# Editing a nanobody against a RelE/ParE family toxin

The target is a type II toxin-antitoxin system RelE/ParE family toxin from Bacteroidota.

Target sequence: MNFNYTLHPAAQKEYEQSVKWYLKRSLKVASRFVQTVENGFDLICASPYLWPHKYKHYREYHLKKYPFTIVYSIEPTRNLVVIIAIYHQKRAPEKKFR

Starting nanobody, numbered sequentially along the chain: EVQLLESGGGLVQPGGSLRLSCAASGRLFLIRRLAWFRQAPGKERELVSEIRRQGRTNYADSVKGRFTISRDNSKNTLYLQMNSLKPEDTAVYYCNAGDILNPGRTSYWGQGTLVTVSS

Predicted complex (target, then binder):
Amino acid sequence: MNFNYTLHPAAQKEYEQSVKWYLKRSLKVASRFVQTVENGFDLICASPYLWPHKYKHYREYHLKKYPFTIVYSIEPTRNLVVIIAIYHQKRAPEKKFR
Amino acid sequence: EVQLLESGGGLVQPGGSLRLSCAASGRLFLIRRLAWFRQAPGKERELVSEIRRQGRTNYADSVKGRFTISRDNSKNTLYLQMNSLKPEDTAVYYCNAGDILNPGRTSYWGQGTLVTVSS
């Protein structure tokens, strides 16, 4: 029952920016951040309906130990999770709904 | 950066088996996807198989059931087990890596290893 996933282009840019930010500060922290985000994608794809709605059809998965949230939607007919945002909790909320 | 080095190519008879290896080094935590491509003389490079970071695999139809992609994280090595080899499998095989920061357009390639399937 595993879904495939894809990142919305804006979410991909957010992810890249965050990884680059951590890379400038610590390779070890960047590595842990990436592992945490990628594990989040795995959990979402394995059980995409497990996490609750927050706004319309969007769902949120909160990363442990990082101030980031993965926002996603589900396209069940395509067996697909669309990652809409990977945002820092201090960013404006309108960026997470695309 | 990621560096890739293939090995294990050679001459093998039809019906035989061969195992290719690709040693990866560098910032490996950035790798989202590893793949094998091949290019036969006079043909375009084609995807043979890929493995995502989470372990999900895909195969070209022409190799399904005969080839198995795998990785050993302790050795940072990608493998391609090739069974029931046919003359049409003759090609240079390339290791390929896609990372989080360069999705789609830029990727890392090895220099290739030649596989020849012939009597």
């Amino acid at each position: 029952m595993n879904f495939n996933y894809t990142l919305h282009p804006a979410a991909q840019k957010e992810y890249e920016q965050s990884v680059k930010w951590y890379l400038k500060r610590s390779l070890k922290v960047a590595s842990r951040f990436v592992q945490t985000v990628e594990n989040g994608f795995d959990l979402i794809c394995a059980s995409p309906y497990l996490w609750p709605h927050k706004y319309k059809h969007y769902r949120e998965y909160h990363l442990k130990k990082y101030p980031f949230t993965i926002v996603y939607s589900i396209e069940p007919t395509r067996n697909l999770v669309v990652i809409i945002a990977i945002y820092h909790q201090k960013r404006a909320p309108e960026k997470k709904f695309r | 950066e990621v560096q890739l080095l293939e090995s294990g190519g050679g001459l093998v008879q039809p019906g035989g088996s061969l195992r290719l290896s690709c040693a990866a080094s560098g910032r490996l935590f950035l790798i989202r996807r590893l793949a094998w491509f091949r290019q036969a003389p006079g043909k375009e490079r084609e995807l043979v198989s890929e493995i995502r970071r989470q372990g999900r695999t895909n195969y070209a139809d022409s190799v399904k059931g005969r080839f198995t992609i795998s990785r050993d994280n302790s050795k940072n090595t990608l493998y391609l087990q090739m069974n029931s080899l046919k003359p049409e499998d003759t090609a240079v095989y390339y290791c390929n890596a896609g990372d989080i920061l360069n999705p789609g357009r830029t990727s890392y390639w090895g220099q290739g290893t030649l596989v020849t399937v012939s009597s």

All structures and binding effects here are predicted by computation, and none is measured in a laboratory.

## p.Arg32Val

Replacing the binder's Arg32 in CDR1 with valine gives a predicted loss against the starting design. The arginine only grazes target Tyr5, Gln12, Tyr15 and Glu38, yet with valine the nanobody has no reliable placement. Such light contacts do not readily explain the result. The starting design remains the running best.

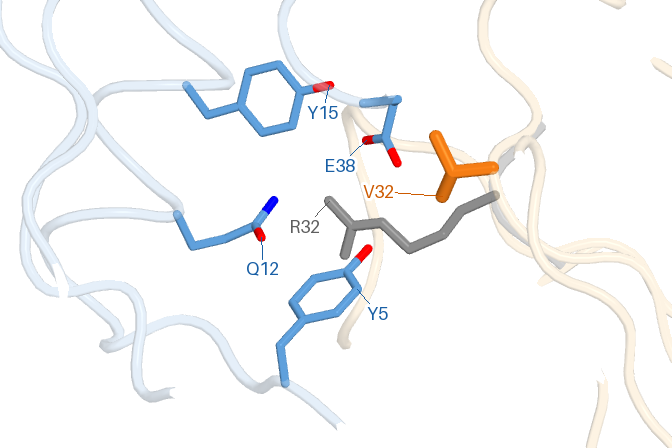
The p.Arg32Val edit, with the old side chain in gray, the new one in orange, and target Tyr5, Gln12, Tyr15 and Glu38 in blue. Only one of the repeated predictions is pictured each time, with dashes for its possible hydrogen bonds; only those that persist from model to model count as bonds in the text.

## p.Gln54Leu

In CDR2, p.Gln54Leu brings a large predicted loss. Binder Gln54 rests against target Asp42, whereas the leucine variant cannot be positioned with confidence. Leucine may be a poorer neighbor for a carboxylate in this particular arrangement of the loop. The edit is set aside.

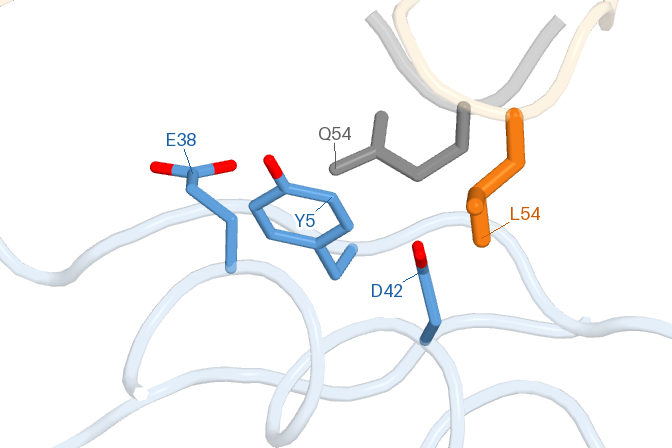
The p.Gln54Leu variant laid onto the earlier pose, beside target Tyr5, Glu38 and Asp42.

## p.Arg56Lys

Predicted binding is essentially unchanged by p.Arg56Lys in CDR2. Both side chains hydrogen-bond to target Asn4, suggesting that either long, positively charged donor can serve in this setting. The running best keeps its arginine.

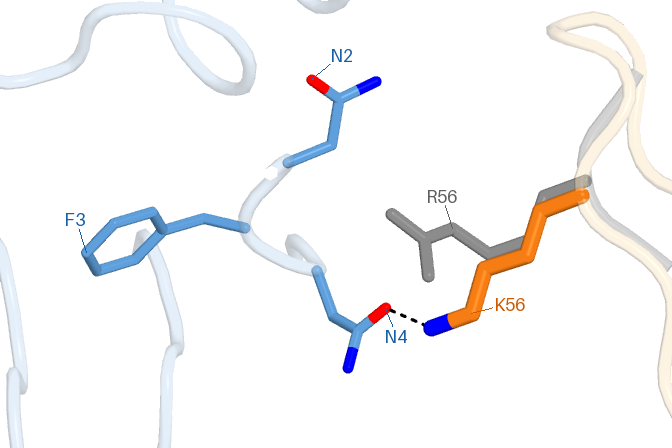
The p.Arg56Lys edit next to target Asn2, Phe3 and Asn4.

## p.Phe29Asp, p.Arg32Val, p.Leu34Met and p.Leu101Phe

This variant combines p.Phe29Asp, p.Arg32Val and p.Leu34Met in CDR1 with p.Leu101Phe in CDR3, for a predicted gain. All four edits enter the running best.

Binder Phe29 lay across target Leu27, Ala30, Ser31 and Val34. The smaller Asp29 keeps target Leu27 and makes a backbone hydrogen bond to Ser31. Binder Val32 now sits against target Glu38, while Met34, like the leucine before it, makes no lasting contact. Binder Phe101 retains the old leucine's contacts with target Glu16 and Val19 and reaches along the helix to Lys20 and Leu23.

The pose also shifts. Binder Leu30 gains target Val19, Leu23 and Ala30, while binder Arg53, Ile100 and Pro103 lose their packing against target Glu38, Val34 and Gln12, respectively. Better coverage of the hydrophobic helix faces is a plausible explanation, but no single edit can take the credit. Note that p.Arg32Val, unfavorable alone, is accommodated in this company.

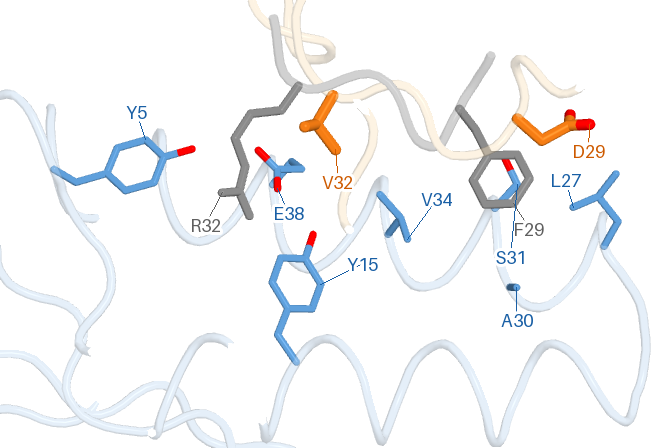
The p.Phe29Asp and p.Arg32Val edits among target Tyr5, Tyr15, Leu27, Ala30, Ser31, Val34 and Glu38.

## p.Arg53Thr

A large predicted loss follows p.Arg53Thr in CDR2. In the running best, binder Arg53 hydrogen-bonds to target Ser31, including its backbone, and to Gln35, while lying against Val34 and Gln35. The threonine variant has no dependable binding mode, probably because its short side chain cannot span this network. Arg53 stays.

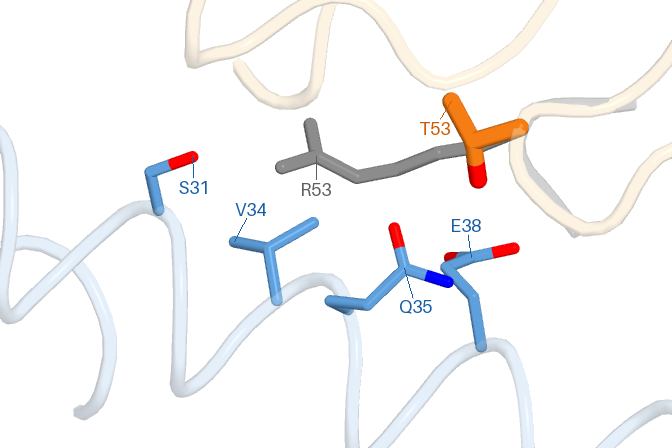
The p.Arg53Thr variant superimposed on the earlier pose, with target Ser31, Val34, Gln35 and Glu38.

## p.Asp29Arg and p.Gln54Leu

Pairing p.Asp29Arg in CDR1 with p.Gln54Leu in CDR2 produces a predicted loss. Binder Arg29 only brushes target Leu27 and lacks the backbone hydrogen bond to Ser31. Binder Leu54 settles against the target's Arg32 and Gln35, where glutamine had only skimmed Gln35, Glu38, Asn39 and Asp42.

The nanobody shifts: its Ile100 gains target Ala30 and Val34, but its Leu30 loses Val19 and Ala30, and its Val32 leaves Glu38. The disruption to CDR1 may outweigh the new packing. Neither edit is kept.

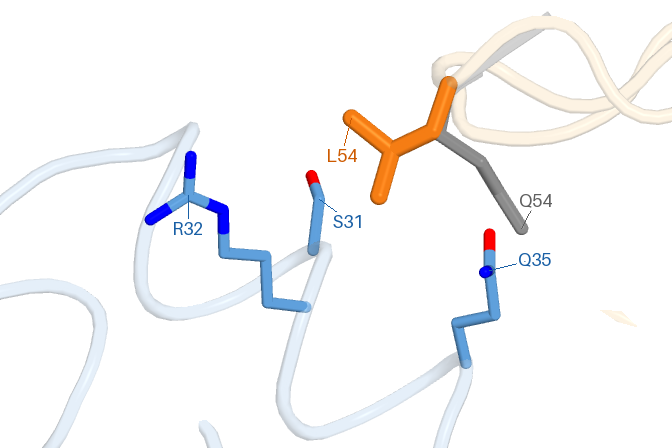
The p.Gln54Leu edit near target Ser31, Arg32 and Gln35, with the old binder laid onto the new pose.

## p.Ile100Leu and p.Phe101Gly

The adjacent CDR3 edits p.Ile100Leu and p.Phe101Gly give a large predicted loss. Binder Ile100 had a backbone hydrogen bond to target Gln12 and leaned on Tyr15, Glu16 and Val19, with binder Phe101 covering the next stretch of helix. No convincing complex emerges after the edits. Glycine removes the ring and loosens the backbone, while leucine moves a branch point, so either could contribute. Both are dropped.

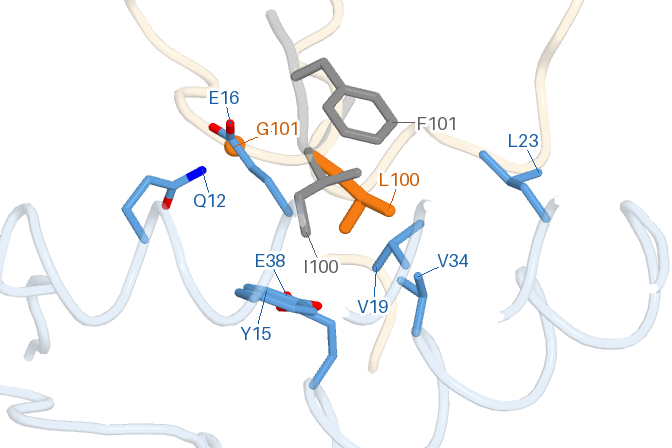
The p.Ile100Leu and p.Phe101Gly variant on the earlier pose, with target residues including Gln12, Tyr15, Glu16, Val19 and Leu23.

## p.Val32His

With p.Val32His in CDR1, the outcome is a large predicted loss. Binder Val32 fits against target Glu38, but the histidine variant's placement is uncertain. A larger, polar ring may be hard to accommodate in the space valine occupies. Valine is retained.

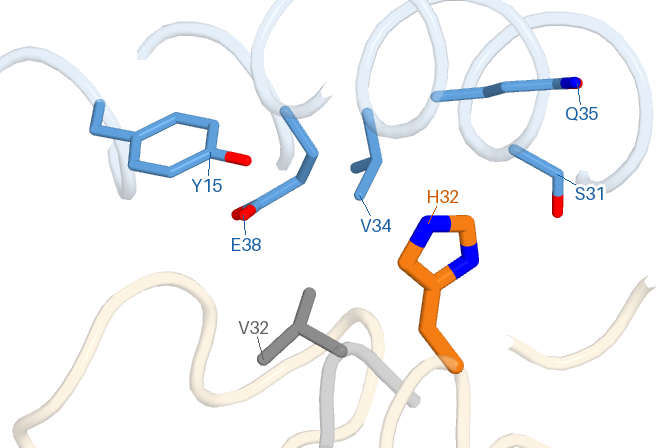
The p.Val32His edit with target Tyr15, Ser31, Val34, Gln35 and Glu38.

## p.Pro103Thr

The CDR3 edit p.Pro103Thr yields a predicted gain and joins the running best. Neither proline nor threonine touches the target consistently. Elsewhere, binder Arg56 picks up target Cys45, and binder Ile100 loses target Glu16. Releasing proline's backbone constraint might help the loop settle, but the contacts do not explain the gain.

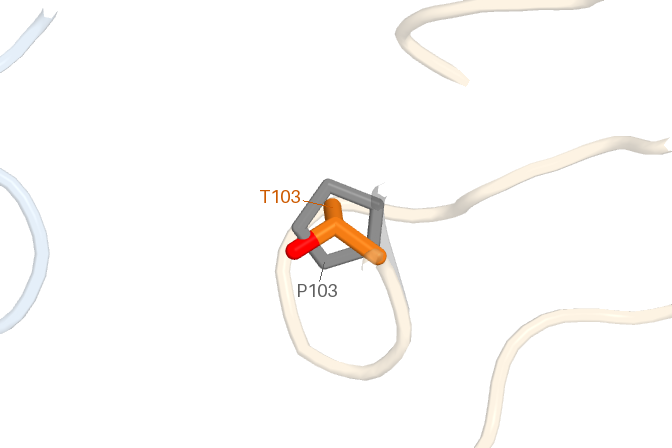
The p.Pro103Thr edit, with no target residue close enough to be drawn.

## p.Ile100Val

Trimming one carbon from CDR3 with p.Ile100Val gives a predicted gain. Binder Val100 preserves the backbone hydrogen bond to target Gln12 and the packing against Tyr15 and Val19, and adds Glu16 and Val34. The smaller side chain, still branched at its beta carbon, seems to let the loop seat more closely between the helices. The edit is carried forward.

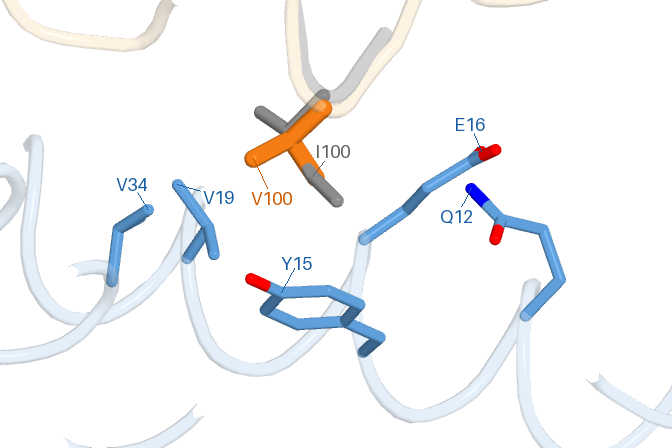
The p.Ile100Val edit amid target Gln12, Tyr15, Glu16, Val19 and Val34.

## p.Val32Met and p.Phe101Ile

Together, p.Val32Met in CDR1 and p.Phe101Ile in CDR3 cause a large predicted loss. Before, binder Val32 met target Glu38, and binder Phe101 covered target Glu16, Val19, Lys20 and Leu23. Afterward there is no trustworthy pose. Methionine may be too long for its site, or isoleucine too short to replace the ring, and this variant cannot separate the two. The running best stands.

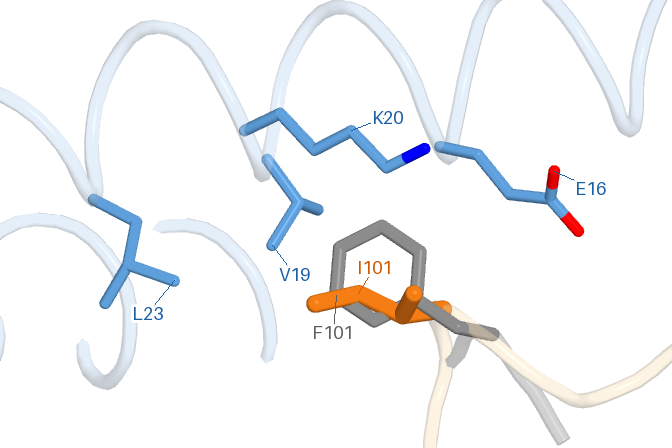
The p.Phe101Ile edit facing target Glu16, Val19, Lys20 and Leu23.

## p.Asp29Phe and p.Val32Arg

Restoring two starting CDR1 residues through p.Asp29Phe and p.Val32Arg results in a large predicted loss. Locally, both look attractive. Binder Phe29 trades the backbone hydrogen bond for broad contact with target Leu27, Ala30, Ser31 and Val34, and binder Arg32 turns simple packing against target Glu38 into a salt bridge.

However, binder Leu30 loses target Val19, Leu23 and Leu27. The bulkier neighbors apparently displace a more useful hydrophobic contact, which shows why it pays to look beyond the edited residues. The reversions are discarded.

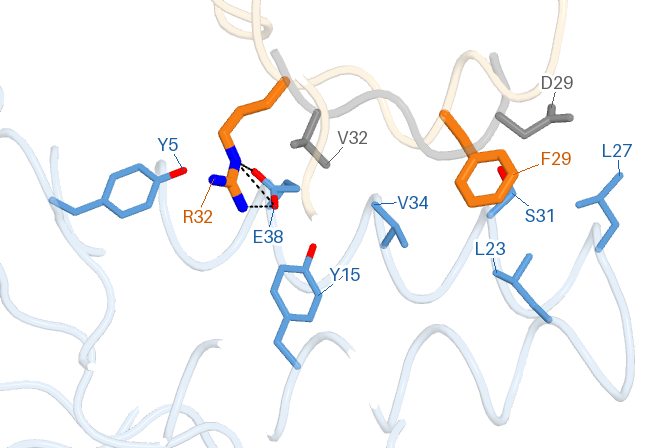
The p.Asp29Phe and p.Val32Arg edits with target residues including Leu23, Leu27, Ser31, Val34 and Glu38.

## p.Arg52Lys and p.Gln54Leu

In CDR2, p.Arg52Lys with p.Gln54Leu delivers a predicted gain, and both pass into the running best. Binder Arg52 had a hydrogen bond to target Tyr5 and a salt bridge with Glu38, whereas lysine scarcely reaches Tyr5. Binder position 54 moves from target Glu38 and Asp42 to Gln35 and Asn39, and binder Arg56 gains a hydrogen bond to target Asn4.

Leu54 appeared in two earlier predicted losses, so its value seems to depend on context. Lysine may let the loop rearrange to suit it, although the rest of the binder has also changed since those variants.

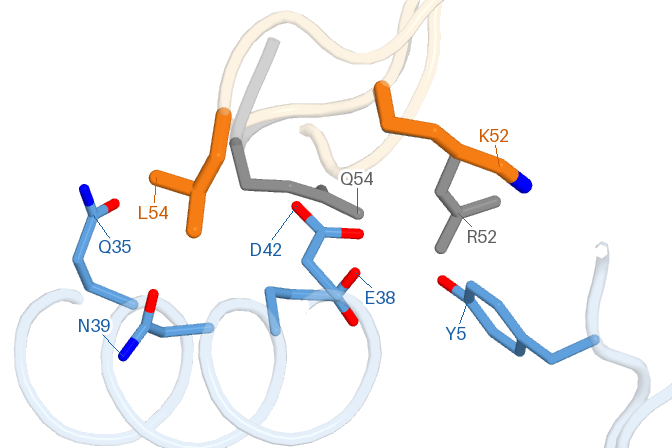
The p.Gln54Leu and p.Arg52Lys edits beside target Tyr5, Gln35, Glu38, Asn39 and Asp42.

## p.Asp29Thr, p.Arg56Ser, p.Phe101Ser and p.Thr103Leu

Spanning all three CDRs, p.Asp29Thr, p.Arg56Ser, p.Phe101Ser and p.Thr103Leu add up to a large predicted loss, with no well-defined complex. Binder Arg56 had hydrogen-bonded to the target's Phe3 backbone and Asn4, rested on Tyr5 and formed a salt bridge with Asp42. Serine is probably too short to replace either that network or the helix coverage of binder Phe101. Binder Asp29's contacts with target Leu27 and Ser31 are also at stake, while binder Thr103 had no stable contact to lose. None of the edits is kept.

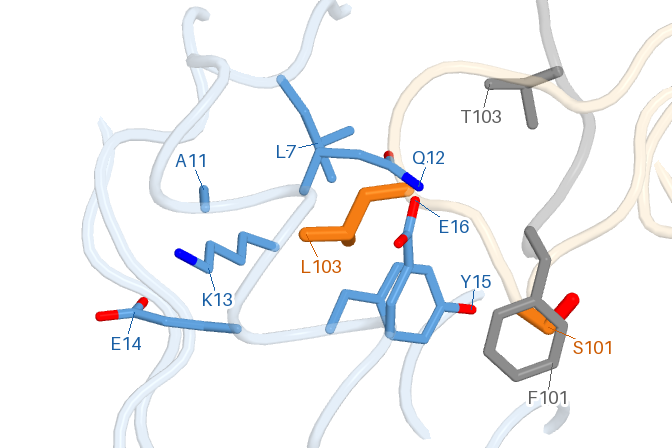
The p.Phe101Ser and p.Thr103Leu edits laid onto the earlier pose, near target Leu7 and Ala11 through Glu16.

## p.Asp29Tyr and p.Phe101Tyr

Introducing two tyrosines, p.Asp29Tyr in CDR1 and p.Phe101Tyr in CDR3, leads to a large predicted loss. Binder Tyr29 keeps aspartate's contacts and adds target Leu23. Binder Tyr101 hydrogen-bonds to the backbone of target Glu16 and Lys20 and still lies on Glu16 and Val19, but no longer packs against Lys20 or Leu23.

Meanwhile, binder Arg27 loses target Leu27, and binder Leu30 loses target Leu23 and Leu27. As with the return to Phe29, a ring at binder position 29 may crowd out its neighbors, though neither variant isolates that effect. The running best is unchanged.

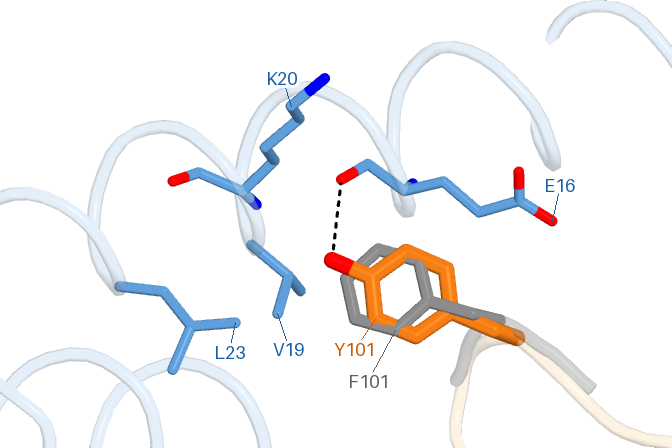
The p.Phe101Tyr edit alongside target Glu16, Val19, Lys20 and Leu23.

## p.Arg27Tyr, p.Arg53Leu, p.Arg56Asn and p.Val100Asp

The combination of p.Arg27Tyr, p.Arg53Leu, p.Arg56Asn and p.Val100Asp shows a large predicted loss and cannot be placed reliably. It replaces binder Arg27, which touched target Leu27 from CDR1, and both hydrogen-bonding arginines of CDR2. It also puts a charge where binder Val100 met target Tyr15, Val19, Val34 and the acidic Glu16. Lost hydrogen bonds and an unfavorably buried carboxylate are both plausible causes. These edits are not adopted.

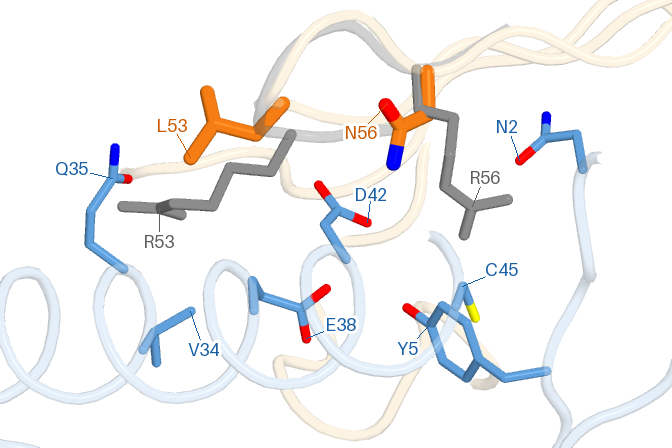
The p.Arg53Leu and p.Arg56Asn edits overlaid on the earlier pose, with target residues including Tyr5, Val34, Gln35, Glu38 and Asp42.

## The resulting design

The overall best carries p.Phe29Asp, p.Arg32Val, p.Leu34Met, p.Arg52Lys, p.Gln54Leu, p.Ile100Val, p.Leu101Phe and p.Pro103Thr. It represents a large predicted gain over the start, with a confidently modelled interface.

Final sequence: EVQLLESGGGLVQPGGSLRLSCAASGRLDLIVRMAWFRQAPGKERELVSEIKRLGRTNYADSVKGRFTISRDNSKNTLYLQMNSLKPEDTAVYYCNAGDVFNTGRTSYWGQGTLVTVSS

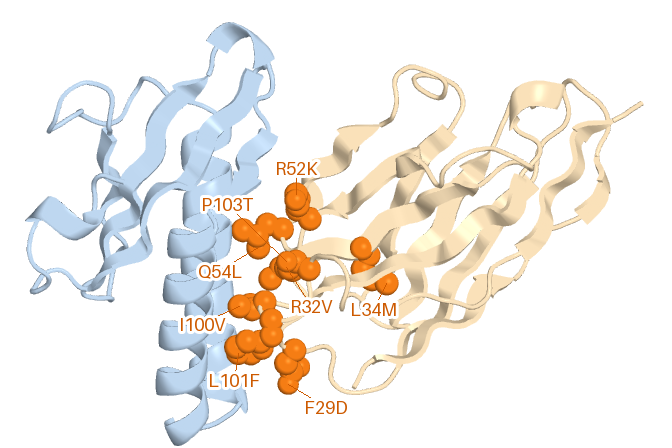
The whole final complex, with the target in pale blue, the binder in pale orange and side chains that differ from the start as orange spheres.

## What this target wants from a binder

The predictions favor well-fitted hydrophobic side chains on the target's helices. Binder Leu30 covers target Leu23, Leu27 and Ala30, a compact Val100 fits against target Tyr15, Val19 and Val34, and binder Phe101 extends along the helix from target Glu16 to Leu23. Modest side chains at binder positions 29 and 32, here aspartate and valine, appear to leave room for that packing.

In CDR2, they favor long hydrogen-bond donors: Arg53 for target Ser31 and Gln35, and Arg56 for target Phe3, Asn4 and Asp42, although lysine does about as well at 56 in the starting design. Binder Leu54 is favored only in the variant that also brings Lys52, and threonine is preferred to proline at 103 without a steady contact.

The predictions argue against bulky residues at binder positions 29 and 32, shortening Arg53, and combinations that replace Phe101 or put a charge at 100. An added salt bridge or hydrogen bond is not expected to help if it costs the binder's Leu30 its hydrophobic contacts.